Scientist: The surface in question is a patch of strands and loops on the Immunity MXAN-0049 protein domain-containing protein from Marinomonas.

The target sequence is: MSTKNTFWRWEKMPVVNELTVRTITVFDRDRDIVILKPNDDMDAGPYLEGEIHTDQLNVMFDDELVLHARFTECFEDKQDRDVTVRPVEFHLNDEQQDTESWIHISIVGRVLAIDYQASAYTVDDDNSIKSIEHLVLDHANIERSGMHIFRIYGFEDWILVSDTLKQQLQTMNISGMRFLPV

The starting minibinder, 64 residues long, is: RRRRKPKYKLSNLTEEEKEEQIAEYAKKAKKKGMDDDELDNVFDLLLDFFDEDDVERIWDEVFG

Structure prediction before any mutation:
């Protein structure tokens, strides 16, 4: 058993009836925050759907990551290298369940993590990767990067996290996210 | 018909930064293959934050 260089796919957990905020994430650079504002004029339909609360908050685009602010400490030593973490200014119309604080996590790290000789993958017509059937990691590139969380260069839908970060998140009992073996 | 004004003031974004954020969401919506109703919703949400002329121009650049 090797555990030092183990990496995990980290993704949103499918949760039926999970709380979803039907708005976009807007970056306010001068305040260094992300804004989530429910639409007040009702033309766009309901802003909040779902009743099941996890540590992950669904927003309009599924490639956005918004977590409960209690996880800020997991990312402090990764700020401005692996990720950019910003507080969320979340405006609920009626103050429903809103004593919680949220953070937005932009995963800026990119690593050439695919061992293309050993992996099995399918490409599109433009030679970009369409799917990965079997991923074998290029551990030398990953170790050189020093990153604990990153998107795969060339297949950015997949987020990888180190076993160290995974253990931190699991010890804190994160909900709404899951870890899959690579 | 009166032009819609943004409901939210974003502090101190340059015009380039505003345009980049609009373009980001338009490109995400296009890549995701949203239907016309979904696209209208994203467009309407952008109008809460950004000037309608800017949103229209960049939207047309991405989808045109």
């Amino acid at each position: 058993m090797s555990t030092k260089n183990t990496f995990w796919r980290w993704e949103k957990m499918p949760v039926v009836n999970e709380l979803t905020v039907r708005t976009i994430t807007v970056f306010d650079r001068d305040r260094d925050i992300v804004i989530l504002k429910p639409n007040d004029d009702m033309d766009a339909g309901p802003y909040l759907e779902g009743e099941i609360h996890t540590d992950q908050l669904n927003v309009m685009f599924d490639d956005e990551l918004v977590l409960h602010a209690r996880f800020t400490e997991c990312f402090e030593d990764k700020q401005d290298r692996d990720v950019t973490v910003r507080p969320v200014e979340f405006h609920l119309n009626d103050e429903q369940q809103d004593t919680e604080s949220w953070i937005h996590i932009s995963i800026v790290g990119r690593v050439l993590a695919i061992d293309y000789q050993a992996s099995a993958y399918t490409v599109d017509d433009d030679n970009s990767i369409k799917s990965i059937e079997h991923l074998v990691l290029d551990h030398a590139n990953i170790e050189r990067s020093g990153m604990h969380i990153f998107r795969i260069y060339g297949f950015e839908d997949w987020i990888l996290v180190s076993d160290t970060l995974k253990q931190q998140l699991q010890t804190m009992n994160i909900s709404g996210m899951r870890f899959l073996p690579v | 018909r009166r032009r819609r004004k943004p409901k939210y003031k974003l502090s101190n974004l340059t015009e380039e930064e505003k345009e980049e954020q609009i373009a980001e969401y338009a490109k995400k919506a296009k890549k995701k293959g949203m239907d016309d109703d979904e696209l209208d919703n994203v467009f309407d949400l952008l109008l809460d934050f950004f000037d309608e002329d800017d949103v229209e121009r960049i939207w047309d650049e991405v989808f045109g």

Colleague: The structures and binding effects are all computed, with nothing measured in an assay. The starting design has no reliable placement on the target. Each round modifies the best design so far, the parent.

Scientist: What comes of R3K in the opening loop and Y25H in helix 1?

Colleague: Predicted binding is improved, and both carry forward. The binder now has a defined position, with His25 against target Ile24 and hydrogen-bonded to the Thr25 backbone. Binder Lys3 makes no lasting contact, though neither replacement is tested alone.

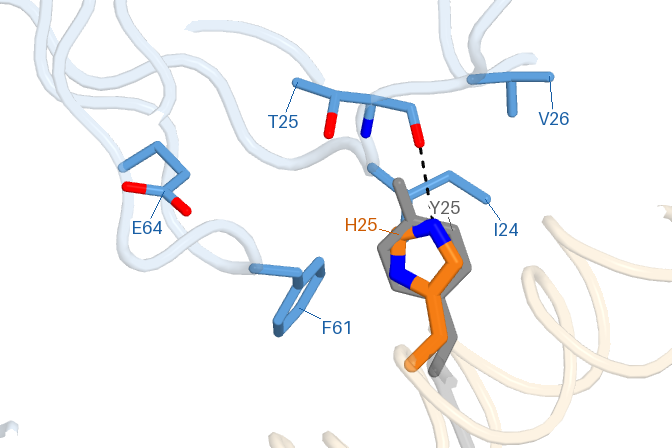
Y25H, with the old side chain gray and the new orange, near target Ile24, Thr25 and Val26 in blue. In every panel, a dashed line is a polar contact in that particular model; the text goes by what most predictions agree on, which may be fewer bonds.

Scientist: And S11E in the loop, K28Y in helix 1 and L45F in helix 2?

Colleague: That comes out far behind in the prediction, with no dependable placement. The parent's Lys28 pairs with target Asp63, and its Leu45 nestles among Thr23, Ile24, Asn39 and Phe61. Phenylalanine may crowd that site, while Glu11 could repel target Asp28 and Asp30.

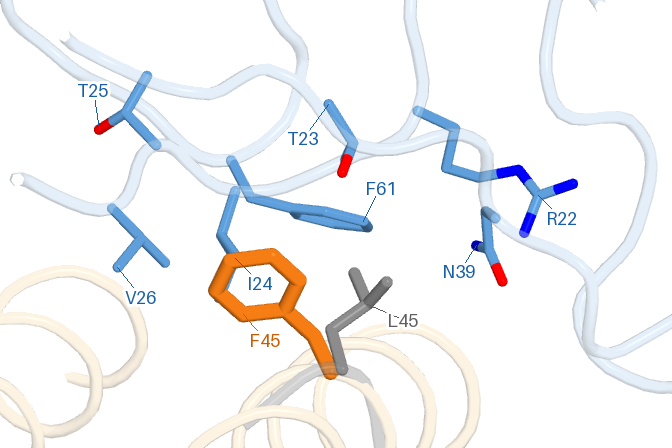
L45F overlaid on the parent's pose, among target Thr23, Ile24, Asn39 and Phe61.

Scientist: What does N41E do in helix 2?

Colleague: It improves predicted binding and joins the parent. Like asparagine, glutamate rests against target Phe61, but its charge adds a salt bridge to Arg22, the likely source of the gain.

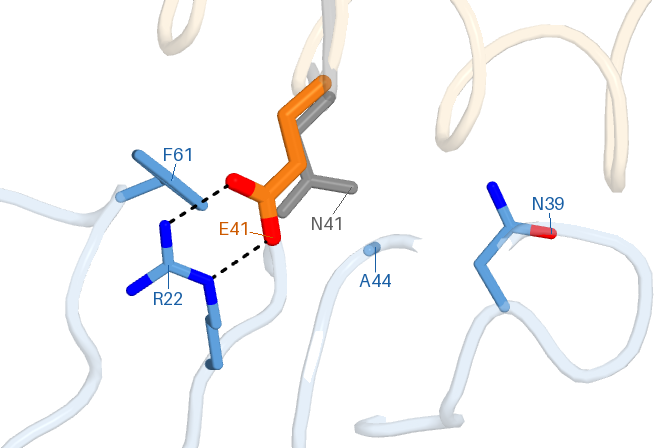
N41E beside target Arg22 and Phe61.

Scientist: Further along that helix, F49M?

Colleague: Predicted binding is reduced. Methionine keeps phenylalanine's contacts with target Val26 and Lys37 but misses Ile35, suggesting the broad ring covers these strands better.

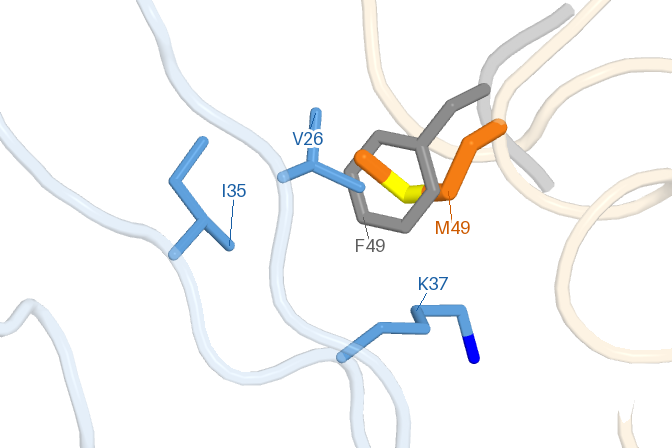
F49M with target Val26, Ile35 and Lys37.

Scientist: How does S11D fare?

Colleague: Predicted binding is essentially unchanged, so serine stays. Binder positions 11 and 12 lose their hydrogen bonds to target Asp30. Perhaps in compensation, binder Lys32 pairs with target Asp63 and binder Phe49 reaches Ile24.

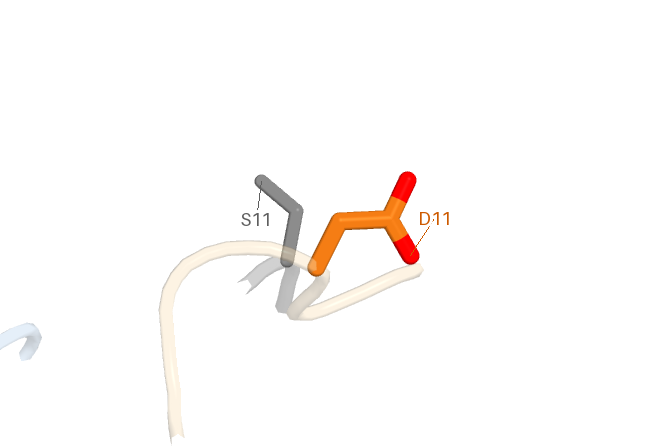
S11D, with the old binder overlaid on the new pose and no target residue near enough to draw.

Scientist: Suppose S11K and N12G in the loop accompany Q21M in helix 1?

Colleague: The trio falls behind in the prediction. Lys11 makes backbone hydrogen bonds with target Arg29 and Asp30, but the binder gives up Asn12's bond to Asp30 and Gln21's to the Phe27 backbone. Met21 instead lies against Val26 and Phe27, while binder Phe49 leaves Ile35. Those losses may outweigh the gains.

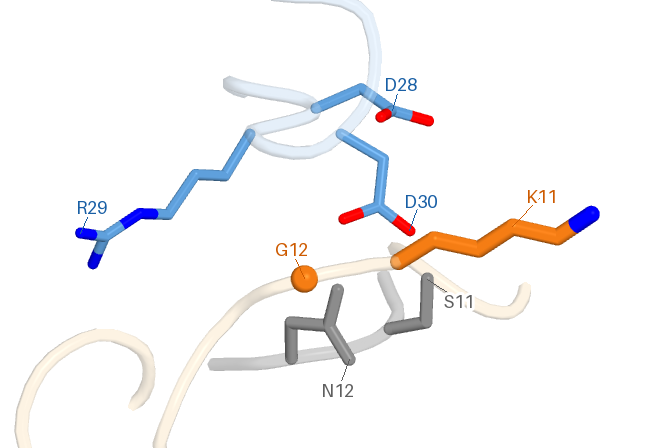
S11K and N12G near target Asp28, Arg29 and Asp30.

Scientist: What about the loop replacements Y8D and S11H, with K28Y?

Colleague: They reduce predicted binding. Asp8 adds a salt bridge to target Lys37, which tyrosine only leaned on. However, His11 loses serine's hydrogen bond to Asp30, and Tyr28 trades the Asp63 salt bridge for packing along Phe61, Asp62 and Asp63. That acidic stretch may prefer lysine.

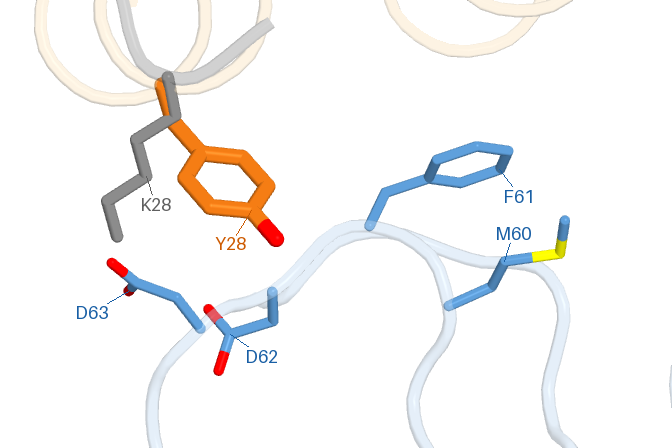
K28Y alongside target Phe61, Asp62 and Asp63.

Scientist: Take H25R and E41T, with F50Y just past helix 2.

Colleague: Predicted binding is greatly reduced, and the binder's placement becomes uncertain. Threonine cannot reproduce Glu41's salt bridge with target Arg22, and arginine may fit poorly where His25 meets Ile24 and Thr25. The parent's Phe50 only grazes Val26. The blame cannot be apportioned.

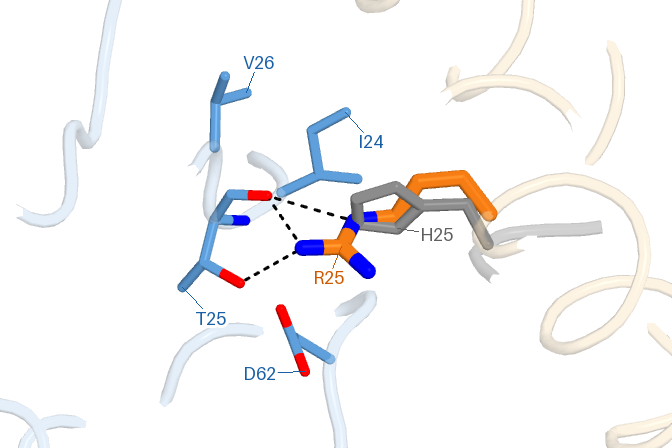
H25R near target Ile24, Thr25 and Val26.

Scientist: And K28Q with E41I and its helix neighbour V42S?

Colleague: Far behind in the prediction, with no trustworthy arrangement. The charges that pair with target Asp63 and Arg22 both disappear, and small, polar serine probably covers target Phe61 less well than valine.

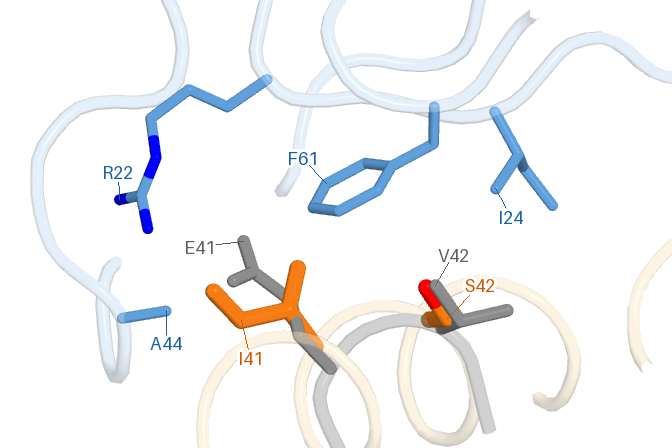
E41I and V42S with target Arg22, Ile24 and Phe61.

Scientist: How about D44I in helix 2, plus F50I?

Colleague: Predicted binding is reduced. Position 44 skims target Asn39 either way, and position 50 loses only a marginal touch on Val26, so the contacts do not explain it.

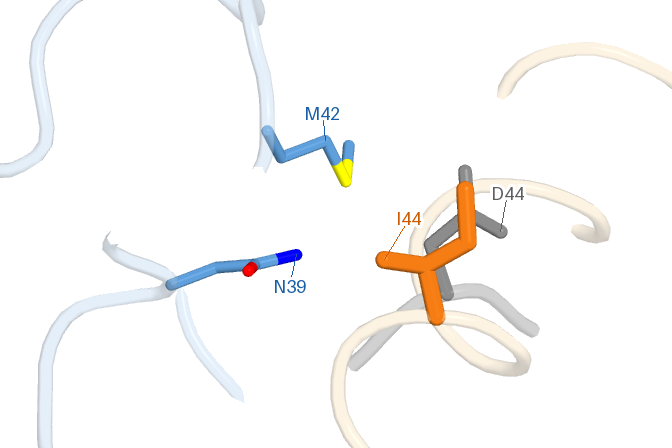
D44I near target Asn39 and Met42.

Scientist: What happens with S11K, plus I58V and F63L in helix 3?

Colleague: This comes out far ahead in the prediction and becomes the parent. Lys11 lies against target Asp30, where serine hydrogen-bonded, plausibly suiting its negative charge. Binder Lys32 gains a hydrogen bond to the Met60 backbone, and binder Leu45 reaches Lys37. Positions 58 and 63 make no stable target contact before or after, but might adjust the fold, so lysine cannot take sole credit.

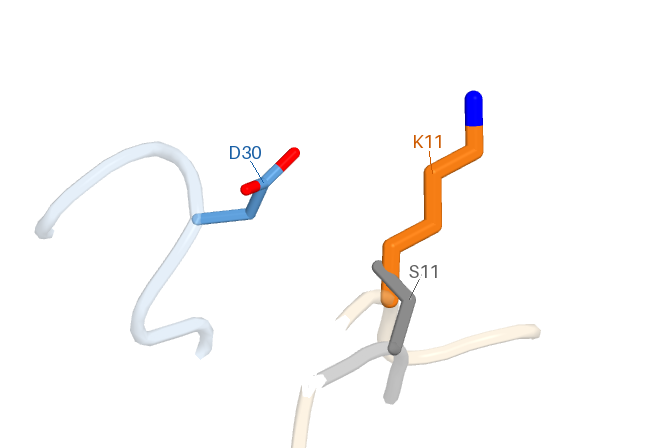
S11K beside target Asp30.

Scientist: Then N12G and L13Y in the loop, with Q21M?

Colleague: Predicted binding is improved, and all three are kept. Tyr13 preserves leucine's contact with target Arg29 and adds hydrogen bonds to the Phe27 and Arg29 backbones. Binder Tyr8 gains bonds to Asp28 and Arg31. These may offset the bonds that positions 12 and 21 lose to Asp30 and Phe27. N12G and Q21M were in a losing combination earlier, so context appears to matter.

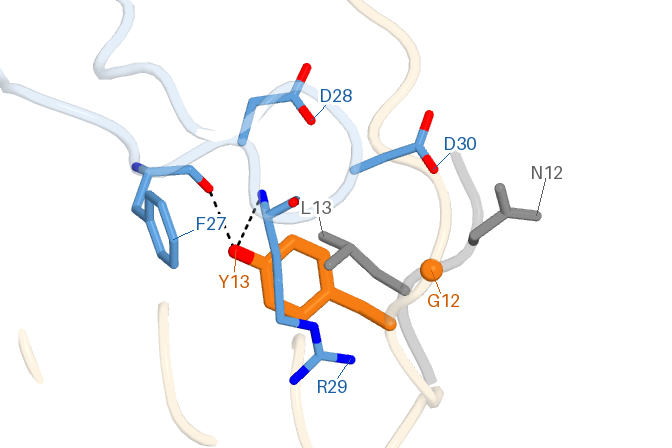
L13Y and N12G along target Phe27, Asp28, Arg29 and Asp30.

Scientist: Where do Y8R, Y13F and E41I lead?

Colleague: To sharply reduced predicted binding. Arg8 finds a salt bridge with target Glu89 but puts positive charge beside Arg31, formerly tyrosine's hydrogen-bond partner. Phe13 still packs but lacks the bonds to the target backbone, and Ile41 keeps Phe61 while forfeiting Arg22. Each could contribute.

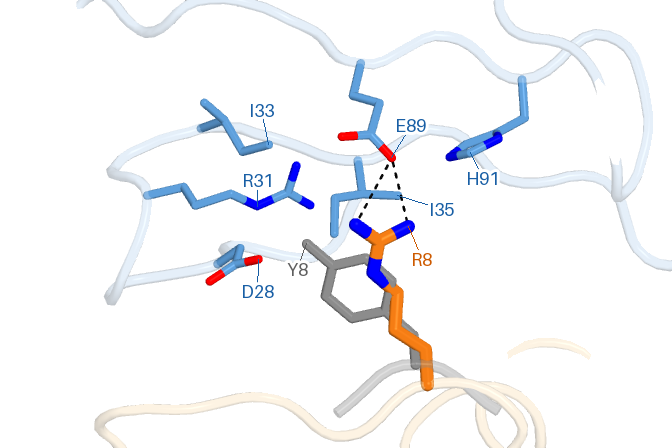
Y8R among target Asp28, Arg31, Ile35, Glu89 and His91.

Scientist: And Y13L, with D48F in helix 2?

Colleague: The pair lands far behind in the prediction. Leu13 only brushes target Arg29, without tyrosine's hydrogen bonds. Phe48 meets Pro38 in place of Lys37, whose charge probably suits aspartate, and binder Leu45 loses Pro38 and Asn39.

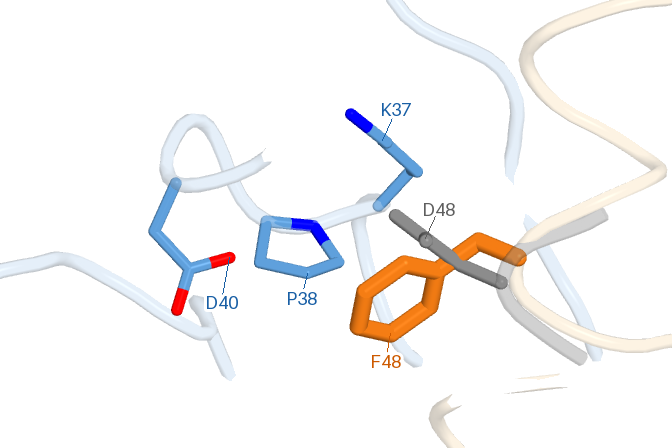
D48F near target Lys37, Pro38 and Asp40.

Scientist: What does E17A do in helix 1?

Colleague: It greatly reduces predicted binding. Alanine loses the salt bridge to target Arg29, and binder Tyr8 lets go of Asp28 and Arg31. The bridge may therefore help hold the binder's loop in position.

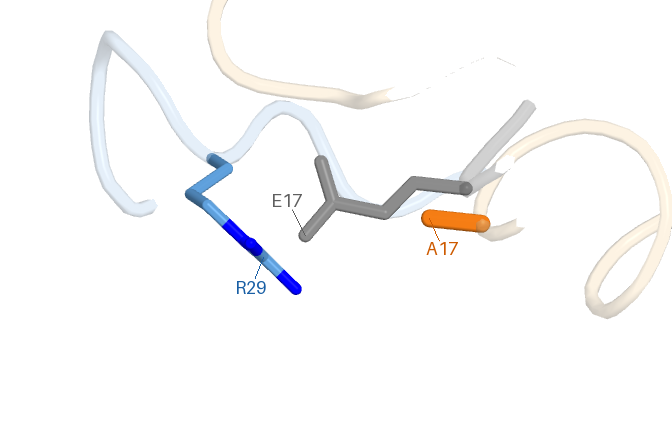
E17A beside target Arg29.

Scientist: Consider Y13R, E41A and F49G together.

Colleague: Predicted binding drops steeply, leaving no credible placement. Arg13 could repel target Arg29, where tyrosine rested. Alanine cannot pair with Arg22, and glycine has no side chain to cover Val26, Ile35 and Lys37.

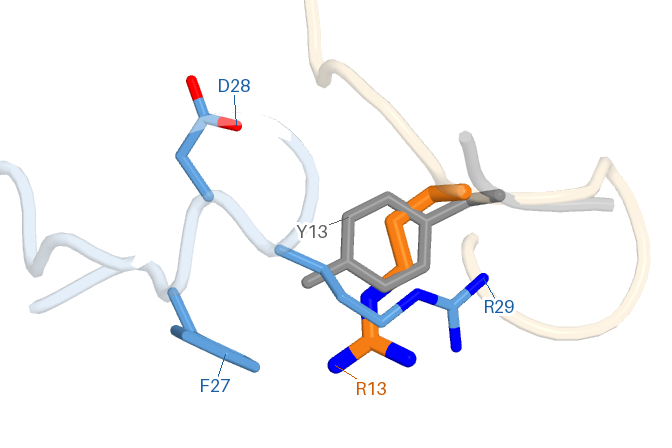
Y13R overlaid on the parent's pose, near target Phe27, Asp28 and Arg29.

Scientist: And F49M on this parent?

Colleague: It comes out far behind in the prediction. Methionine again holds target Val26 and Lys37 without Ile35. Binder Tyr8 also shifts from Asp28 and Arg31 toward Lys37, Pro38 and Asp40, suggesting that the phenylalanine ring helps position it.

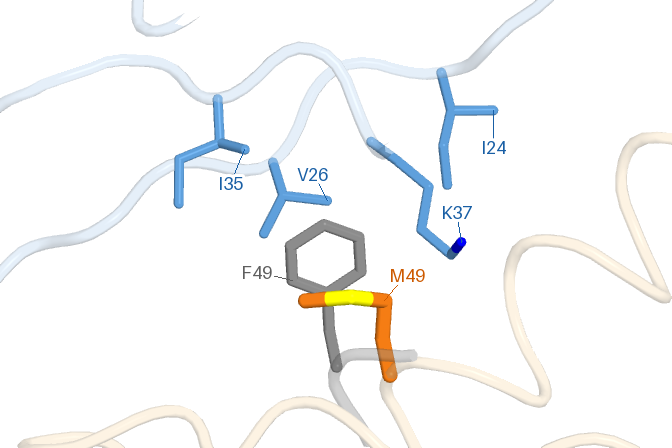
F49M with target Ile24, Val26, Ile35 and Lys37.

Scientist: Which design is best overall?

Colleague: The one carrying R3K, S11K, N12G, L13Y, Q21M, Y25H, N41E, I58V and F63L. It is far ahead of the start in the prediction, with a confidently modelled interface.

Its sequence is: RRKRKPKYKLKGYTEEEKEEMIAEHAKKAKKKGMDDDELDEVFDLLLDFFDEDDVERVWDEVLG

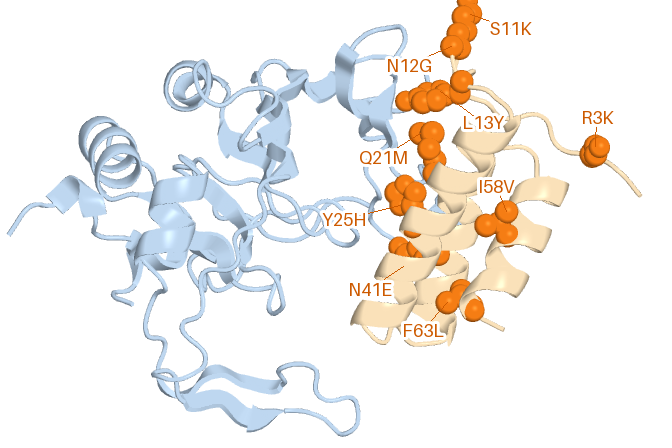
The whole final complex, target pale blue and binder pale orange, with side chains that differ from the start as orange spheres.

Scientist: So what does this target want from a binder?

Colleague: The predictions favor hydrophobic packing flanked by matched charges. On the binder, Val42, Leu45 and Leu46 cover target Ile24, the first two also meeting Phe61, while aromatic Phe49 spans Val26, Ile35 and Lys37. Binder glutamates 17 and 41 pair with target Arg29 and Arg22, and lysines 11 and 28 now meet Asp30 and Asp62. Polar rings supply hydrogen bonds: binder Tyr13 and His25 to the target backbone, and Tyr8 to Asp28 and Arg31.

Single replacements give the clearest support for Glu17, Glu41 and Phe49, so the predictions argue against removing those charges or that ring. Less certainly, since the replacements came in groups, they disfavor extra bulk at binder position 45, charge at 8, and losing the tyrosine at 13.